User: The target is a plasmid stabilization protein from Bacteroidota.

Target sequence: MNFETSRQFDKMIFKIKDQSVKIRLKKIILRIAEAKNLNEIPNLTPIVGHPNYYRIKFGDYRVGISLEEDTIWFLYFGKRDESTYKKFP

Starting nanobody, numbered sequentially: EVQLVESGGGLVQAGGSLRLSCAASGSISNFEAMGWYRQAPGKQRVVVASITSGGTTSYSNSVKGRFTISRDNAKNTVYLQMNSLKPEDTAVYYCWLRLVFRPSYWGQGTQVTVSS

The two are predicted to dock like this:
């Protein structure tokens, strides 16, 4: 699938210092880019009340995405309990 | 740093073919994807095709079956074979490179004009 990253997502991931988190996130992004559809993505759940918006969970982290015209937009990255969750979607 | 240089654009009649090339200079060892965007006059830049570091290709619906993206692993070069060209394919075509944890790189673009 084609993918894009928002400026906000980029700012969030450029701050990551933990190499194990970087490695896992890179694998998630690549898996989405190589997938035929979202059904192939583990730990992915739709966001109630927000069509075409999804959350991917790994450890304490969450990745927020949307699907727009066959393109996946990476919109959010952060820890489960961070207040920035109020801004996503 | 990384520079992307596109080539192969030009004027072609409808039904014709073109092959675009994009050579990357510099270090791309940590790239996730390379590809092509296009921007028609007065329109937003949109994705055309991409190829992952693992070799998986993706296409927009408007070019499926007509365009083929490929990569030369030895030369850090991505290609776009454009067949059965239509006037609506007229645009500036931009090469694009995604690196993990760094901003994306863009080429300066190459003009493709398809006459009827």

Model: All structures and binding outcomes here are computed, not measured.

User: In the first round, is T52D + R98P + F101D predicted to harm or help the complex?

Model: To harm it, and no reliable pose emerges. In the starting binder, T52 hydrogen-bonds to target E34, R98 forms a salt bridge with target D10, and F101 rests against target I13 and K22. The swaps put an acid by an acid, remove a positive charge and replace a hydrophobic ring with a charge. Any could be responsible.

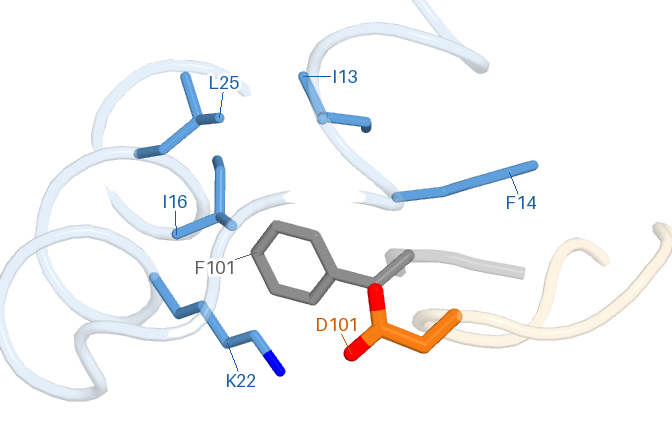
F101D is laid onto the earlier pose near target I13 and K22, with the old side chain gray, the new one orange and target residues blue. Only one of the repeated predictions is pictured each time, with dashes for its possible hydrogen bonds; the discussion ignores those that don't recur across predictions.

User: A colleague expects E32L to bind more poorly than the starting design. Do the predictions agree?

Model: No, it is predicted to bind far more strongly. E32, in CDR1, only grazes target K26, I29 and L30, whereas leucine settles against target F3, I29 and L30. This patch is hydrophobic, so it probably suits leucine much better than a carboxylate that prefers water. The backbone of binder Y59 also gains a hydrogen bond to target N2. The E32L design becomes the current lead.

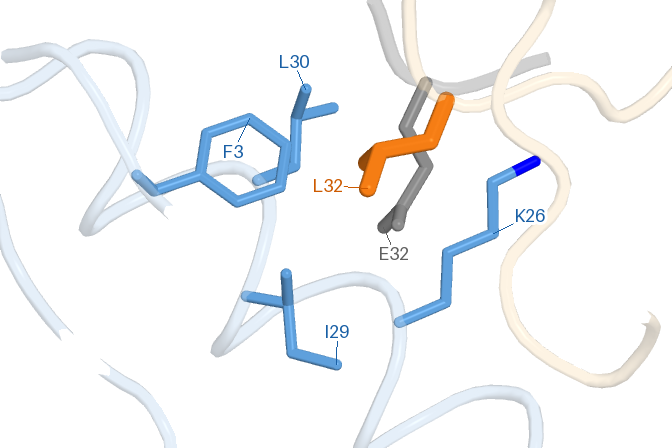
E32L is shown with target F3, K26, I29 and L30.

User: Is T56V + R98P + P103V a predicted upgrade over the current lead?

Model: No, it is a sideways move, so it is not kept. V56 touches target E34 as threonine did. P98 gives up arginine's bonds to target T5 and D10 but meets F3, while V103 largely loses proline's contact with target F14. Binder L32, V47 and V100 gain contacts, which may compensate. The salt bridge appears dispensable in this combination.

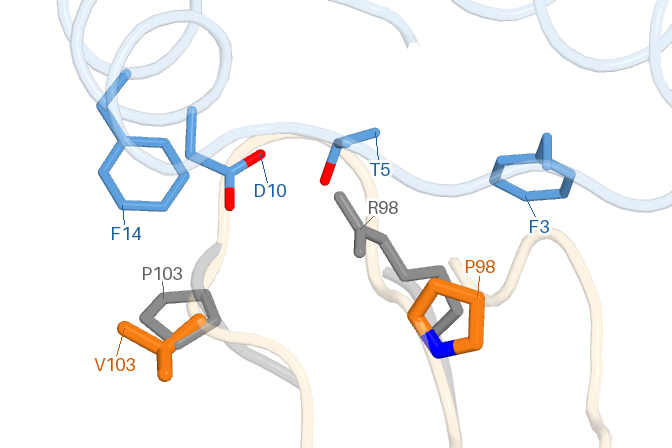
R98P and P103V are shown with target F3, T5, D10 and F14.

User: What is the computed verdict on G54D?

Model: Strongly detrimental. G54, in CDR2, sits at the edge of target E34, and aspartate brings a negative charge close to that glutamate. Binder T52 also loses its hydrogen bond and packing there. Repulsion between the acids probably disrupts this part of the interface.

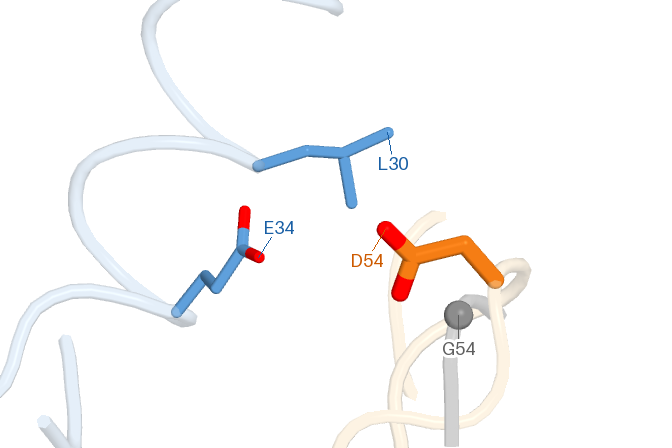
G54D is shown with target L30 and E34.

User: What happens to predicted affinity with L32F + G54Q + V100Y?

Model: It holds steady, and the current lead stays. F32 keeps leucine's partners and adds target A33. Q54 lies against target L30 and E34, and Y100 extends valine's contact with target K26 to I29. The extra contact brings no net gain. Still, the tolerance of neutral glutamine suggests that aspartate's charge was the trouble at 54.

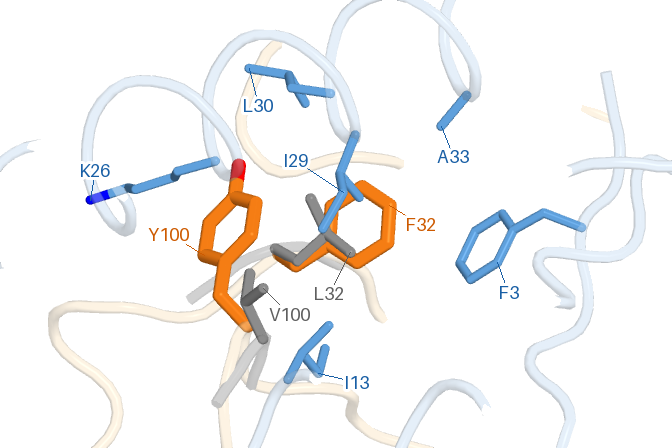
L32F and V100Y are shown with target F3, K26, I29, L30 and A33.

User: Does F31I + R98D + F101D look harmful or helpful in the predictions?

Model: Very harmful, with no dependable pose. In the current lead, binder F31 only skims target K26, but R98 pairs with target D10 and F101 covers target I13, K22, L25 and K26. Aspartate at 98 could repel D10, and at 101 it would suit the hydrophobic surface poorly. Their separate effects are unknown.

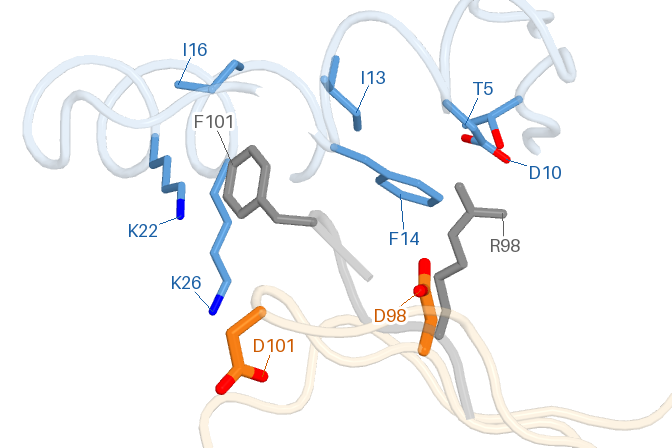
F101D and R98D are laid onto the earlier pose near target T5, D10, I13 and K22.

User: My colleague thinks N30L weakens binding relative to the current lead. Is that the prediction?

Model: Yes, it is predicted to bind less well. Binder N30 hydrogen-bonds to target K26, while leucine cannot and hardly reaches it. The backbone bond from binder Y59 to target N2 also goes. A hydrophobic side chain with little to bury itself against may be a poor fit beside this lysine.

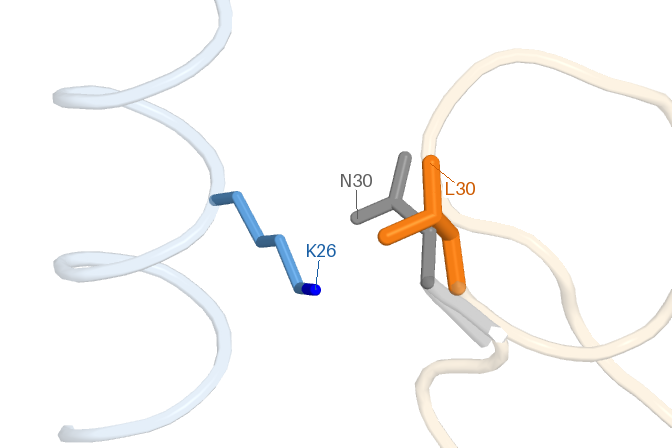
N30L is shown with target K26.

User: Would Y59F be a computed upgrade?

Model: No, a sideways move. F59 merely brushes target N2, without the backbone hydrogen bond that Y59 made, and binder S58 loses contact with N2 too. Neither that bond nor the tyrosine hydroxyl seems to matter much. Tyrosine stays.

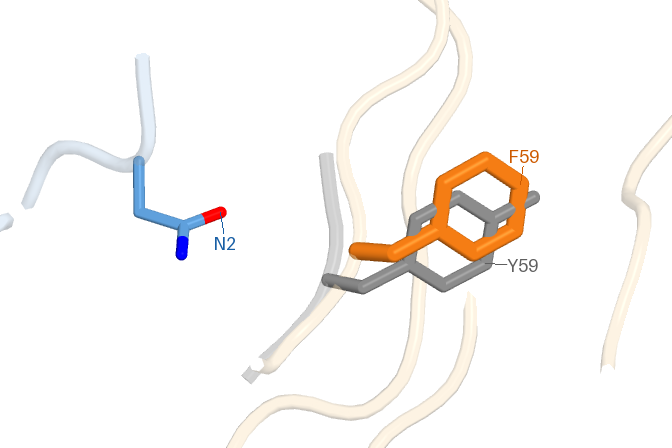
Y59F is shown with target N2.

User: What is the predicted verdict on F31Q + T52W + F101I?

Model: Strongly detrimental, and the binder cannot be placed with confidence. Binder T52 fits against target L30 and E34, where tryptophan may be too bulky and cannot offer the same hydroxyl bond. Isoleucine may cover less of the helical surface around target I13 than F101 does. F31 had little contact to lose, but no swap can be singled out.

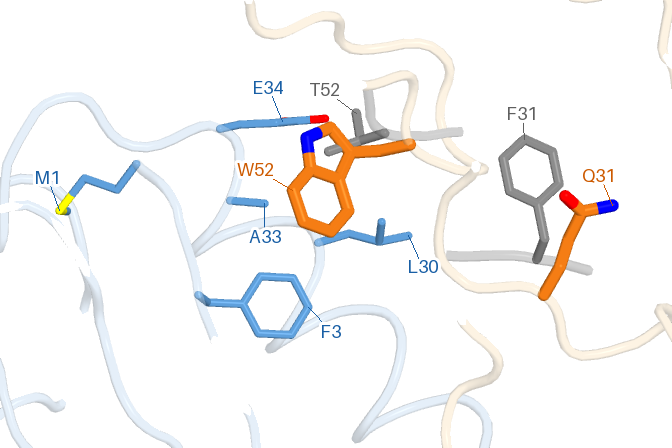
T52W and F31Q are shown with target F3, L30, A33 and E34.

User: What happens to modelled affinity with T52D alone?

Model: It falls sharply, and no credible pose remains. Threonine's hydroxyl bonds to target E34, and the residue also touches target L30. Aspartate would normally be unable to donate that bond and would face a like charge. As with G54D, the surroundings of E34 seem to reject an acid.

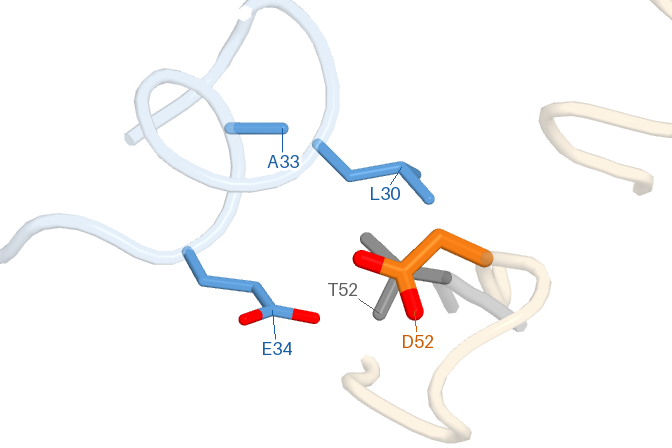
T52D is shown with target L30, A33 and E34.

User: Is L32V expected to be harmful or helpful?

Model: Neither; it is roughly neutral, so leucine stays. Valine still meets target F3 and L30, trading I29 for K26, while binder T52 slips off target L30. Since leucine, valine and, in combination, phenylalanine fare alike, hydrophobic character probably matters more here than exact size.

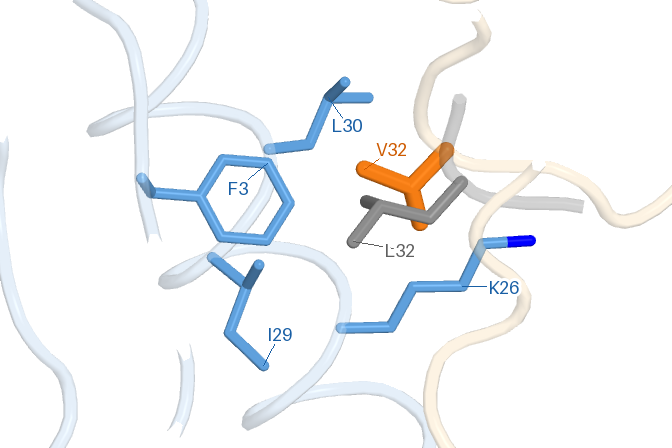
L32V is shown with target F3, K26, I29 and L30.

User: Is my colleague's guess that Y59H binds more poorly borne out by the predictions?

Model: No, predicted binding is comparable, and the swap is not kept. Histidine loses the backbone bond to target N2 and only lightly touches N2 and D70. Together with Y59F, this suggests that binder position 59 contributes little.

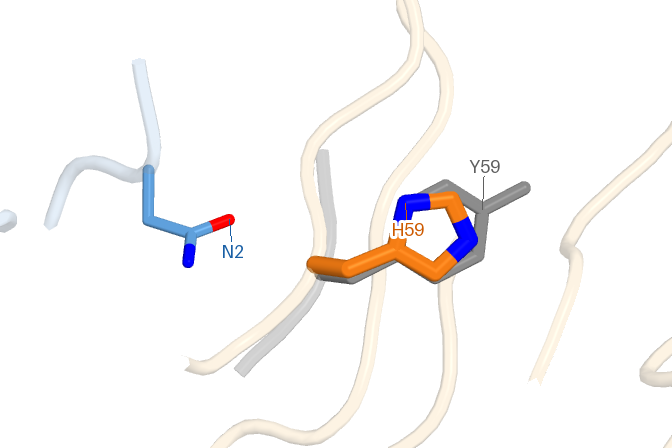
Y59H is shown with target N2.

User: Is F31W + G54L + T56I an upgrade in the predictions?

Model: No, it is a large downgrade, without a trustworthy pose. Binder G54 and T56 both border target E34, and two larger hydrophobic side chains might crowd it or shield it from water. Yet glutamine at 54 and valine at 56 were tolerated in other combinations, and tryptophan at 31, near target K26, could also be responsible.

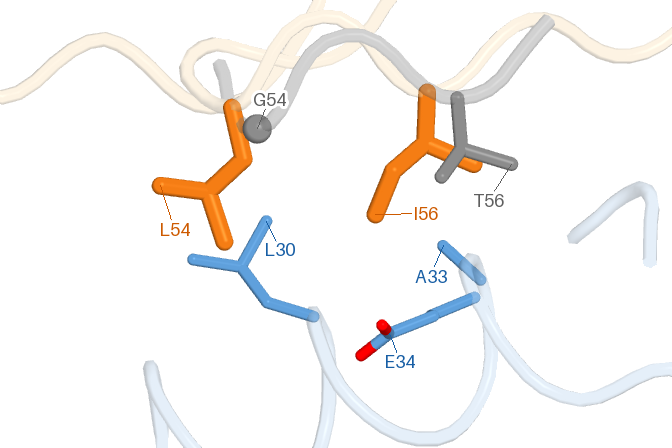
T56I and G54L are shown with target L30, A33 and E34.

User: And the computed verdict on F31D?

Model: Detrimental. Both side chains make only glancing contact with target K26, so direct contacts do not explain it. Binder F101 loses touch with target L25, and the backbone bond to target N2 goes. F31 may help shape the binding loops, though that is conjecture.

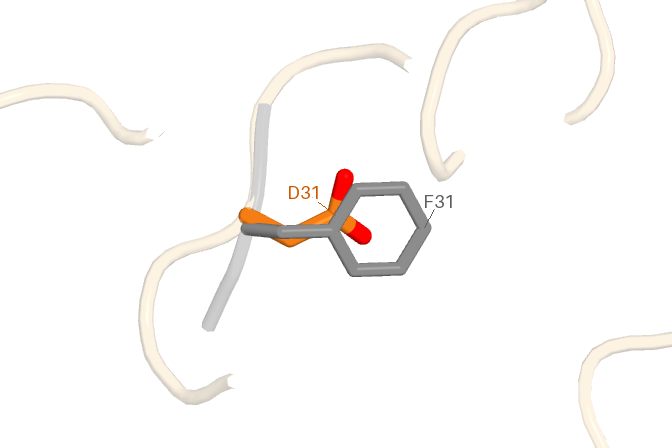
F31D is shown with no target residue close enough to be drawn.

User: What happens to predicted affinity when F31L + L32E + F101T is introduced?

Model: It falls steeply, leaving no convincing pose. L32E undoes the earlier gain by returning an acid to the patch of target F3, I29 and L30. F101T also removes the ring lying on target I13, K22, L25 and K26. Losing both hydrophobic contacts is a plausible cause, and F31L's share is unknown.

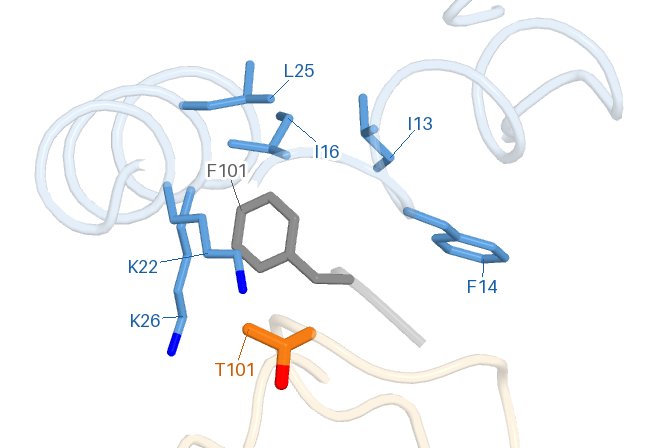
F101T is laid onto the earlier pose near target I13, K22, L25 and K26.

User: Is N30S + S58Y + R102Q predicted to be harmful or helpful?

Model: Very helpful, and it becomes the current lead. Y58, in CDR2, keeps serine's contacts with target M1 and N2 and reaches on to touch and hydrogen-bond with target D70. The backbone of binder G54 gains a bond to target E34, while Y59's bond to target N2 goes. Q102, like arginine, hardly meets target F14. S30 gives up the bond to target K26, so losing that bond may not be all that hurt N30L. Tyrosine's reach is an appealing explanation, but no variant isolates it.

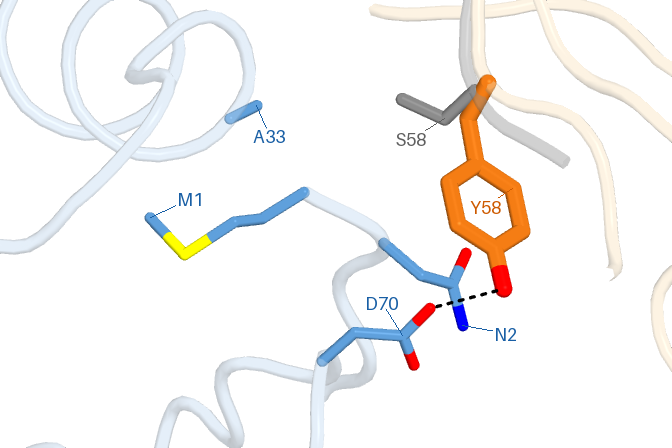
S58Y is shown with target M1, N2, A33 and D70.

User: My colleague expects T52A to bind more poorly than the current lead. Is that so?

Model: Yes, predicted binding is far weaker. Alanine lacks the hydroxyl that bonds to target E34 and only grazes A33 and E34. Binder Y58, W96 and F101 also lose contact with target M1, F3 and K26 respectively, despite gains by binder V47 and R98. Alanine adds neither charge nor bulk, so threonine itself probably helps hold the pose.

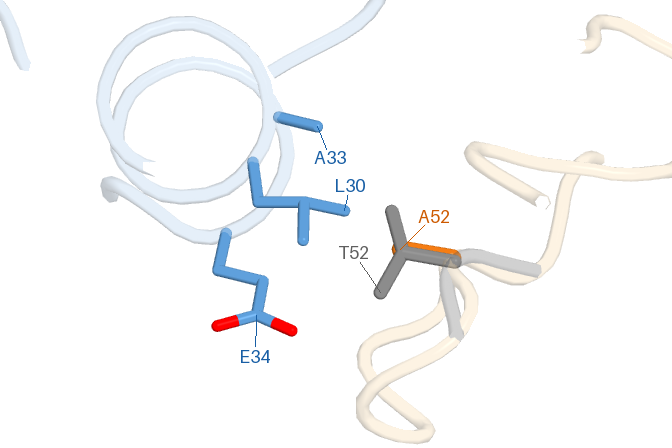
T52A is shown with target L30, A33 and E34.

User: Which design comes out best overall?

Model: The one carrying N30S + E32L + S58Y + R102Q. It is predicted to bind far better than the start, with a confidently modelled interface.

Final sequence: EVQLVESGGGLVQAGGSLRLSCAASGSISSFLAMGWYRQAPGKQRVVVASITSGGTTYYSNSVKGRFTISRDNAKNTVYLQMNSLKPEDTAVYYCWLRLVFQPSYWGQGTQVTVSS

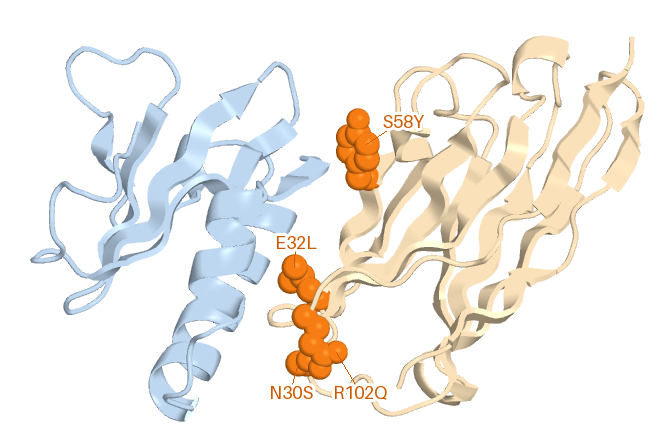
The whole final complex has the target in pale blue, the binder in pale orange and the side chains that differ from the start as orange spheres.

User: What does this target want from a binder?

Model: The predictions favor a hydrophobic side chain at binder 32, against target F3, I29 and L30, and threonine at 52, hydrogen-bonded to target E34. These have the clearest support from single swaps. They also favor tyrosine at 58, reaching target D70, and phenylalanine at 101, covering target I13, K22, L25 and K26, though both were changed only in combinations.

Binder A33 and W96 add contact with target F3, Y37 bonds to target E4, and P103 rests on target F14. R98 pairs with target D10, although proline was tolerated there alongside other swaps. Position 59 accepts other aromatic rings.

The predictions disfavor acids at binder 52 and 54, beside target E34, and at 32, on the hydrophobic patch. They also argue against alanine at 52, leucine at 30 and aspartate at 31, and every variant that replaced F31 or F101 fared worse.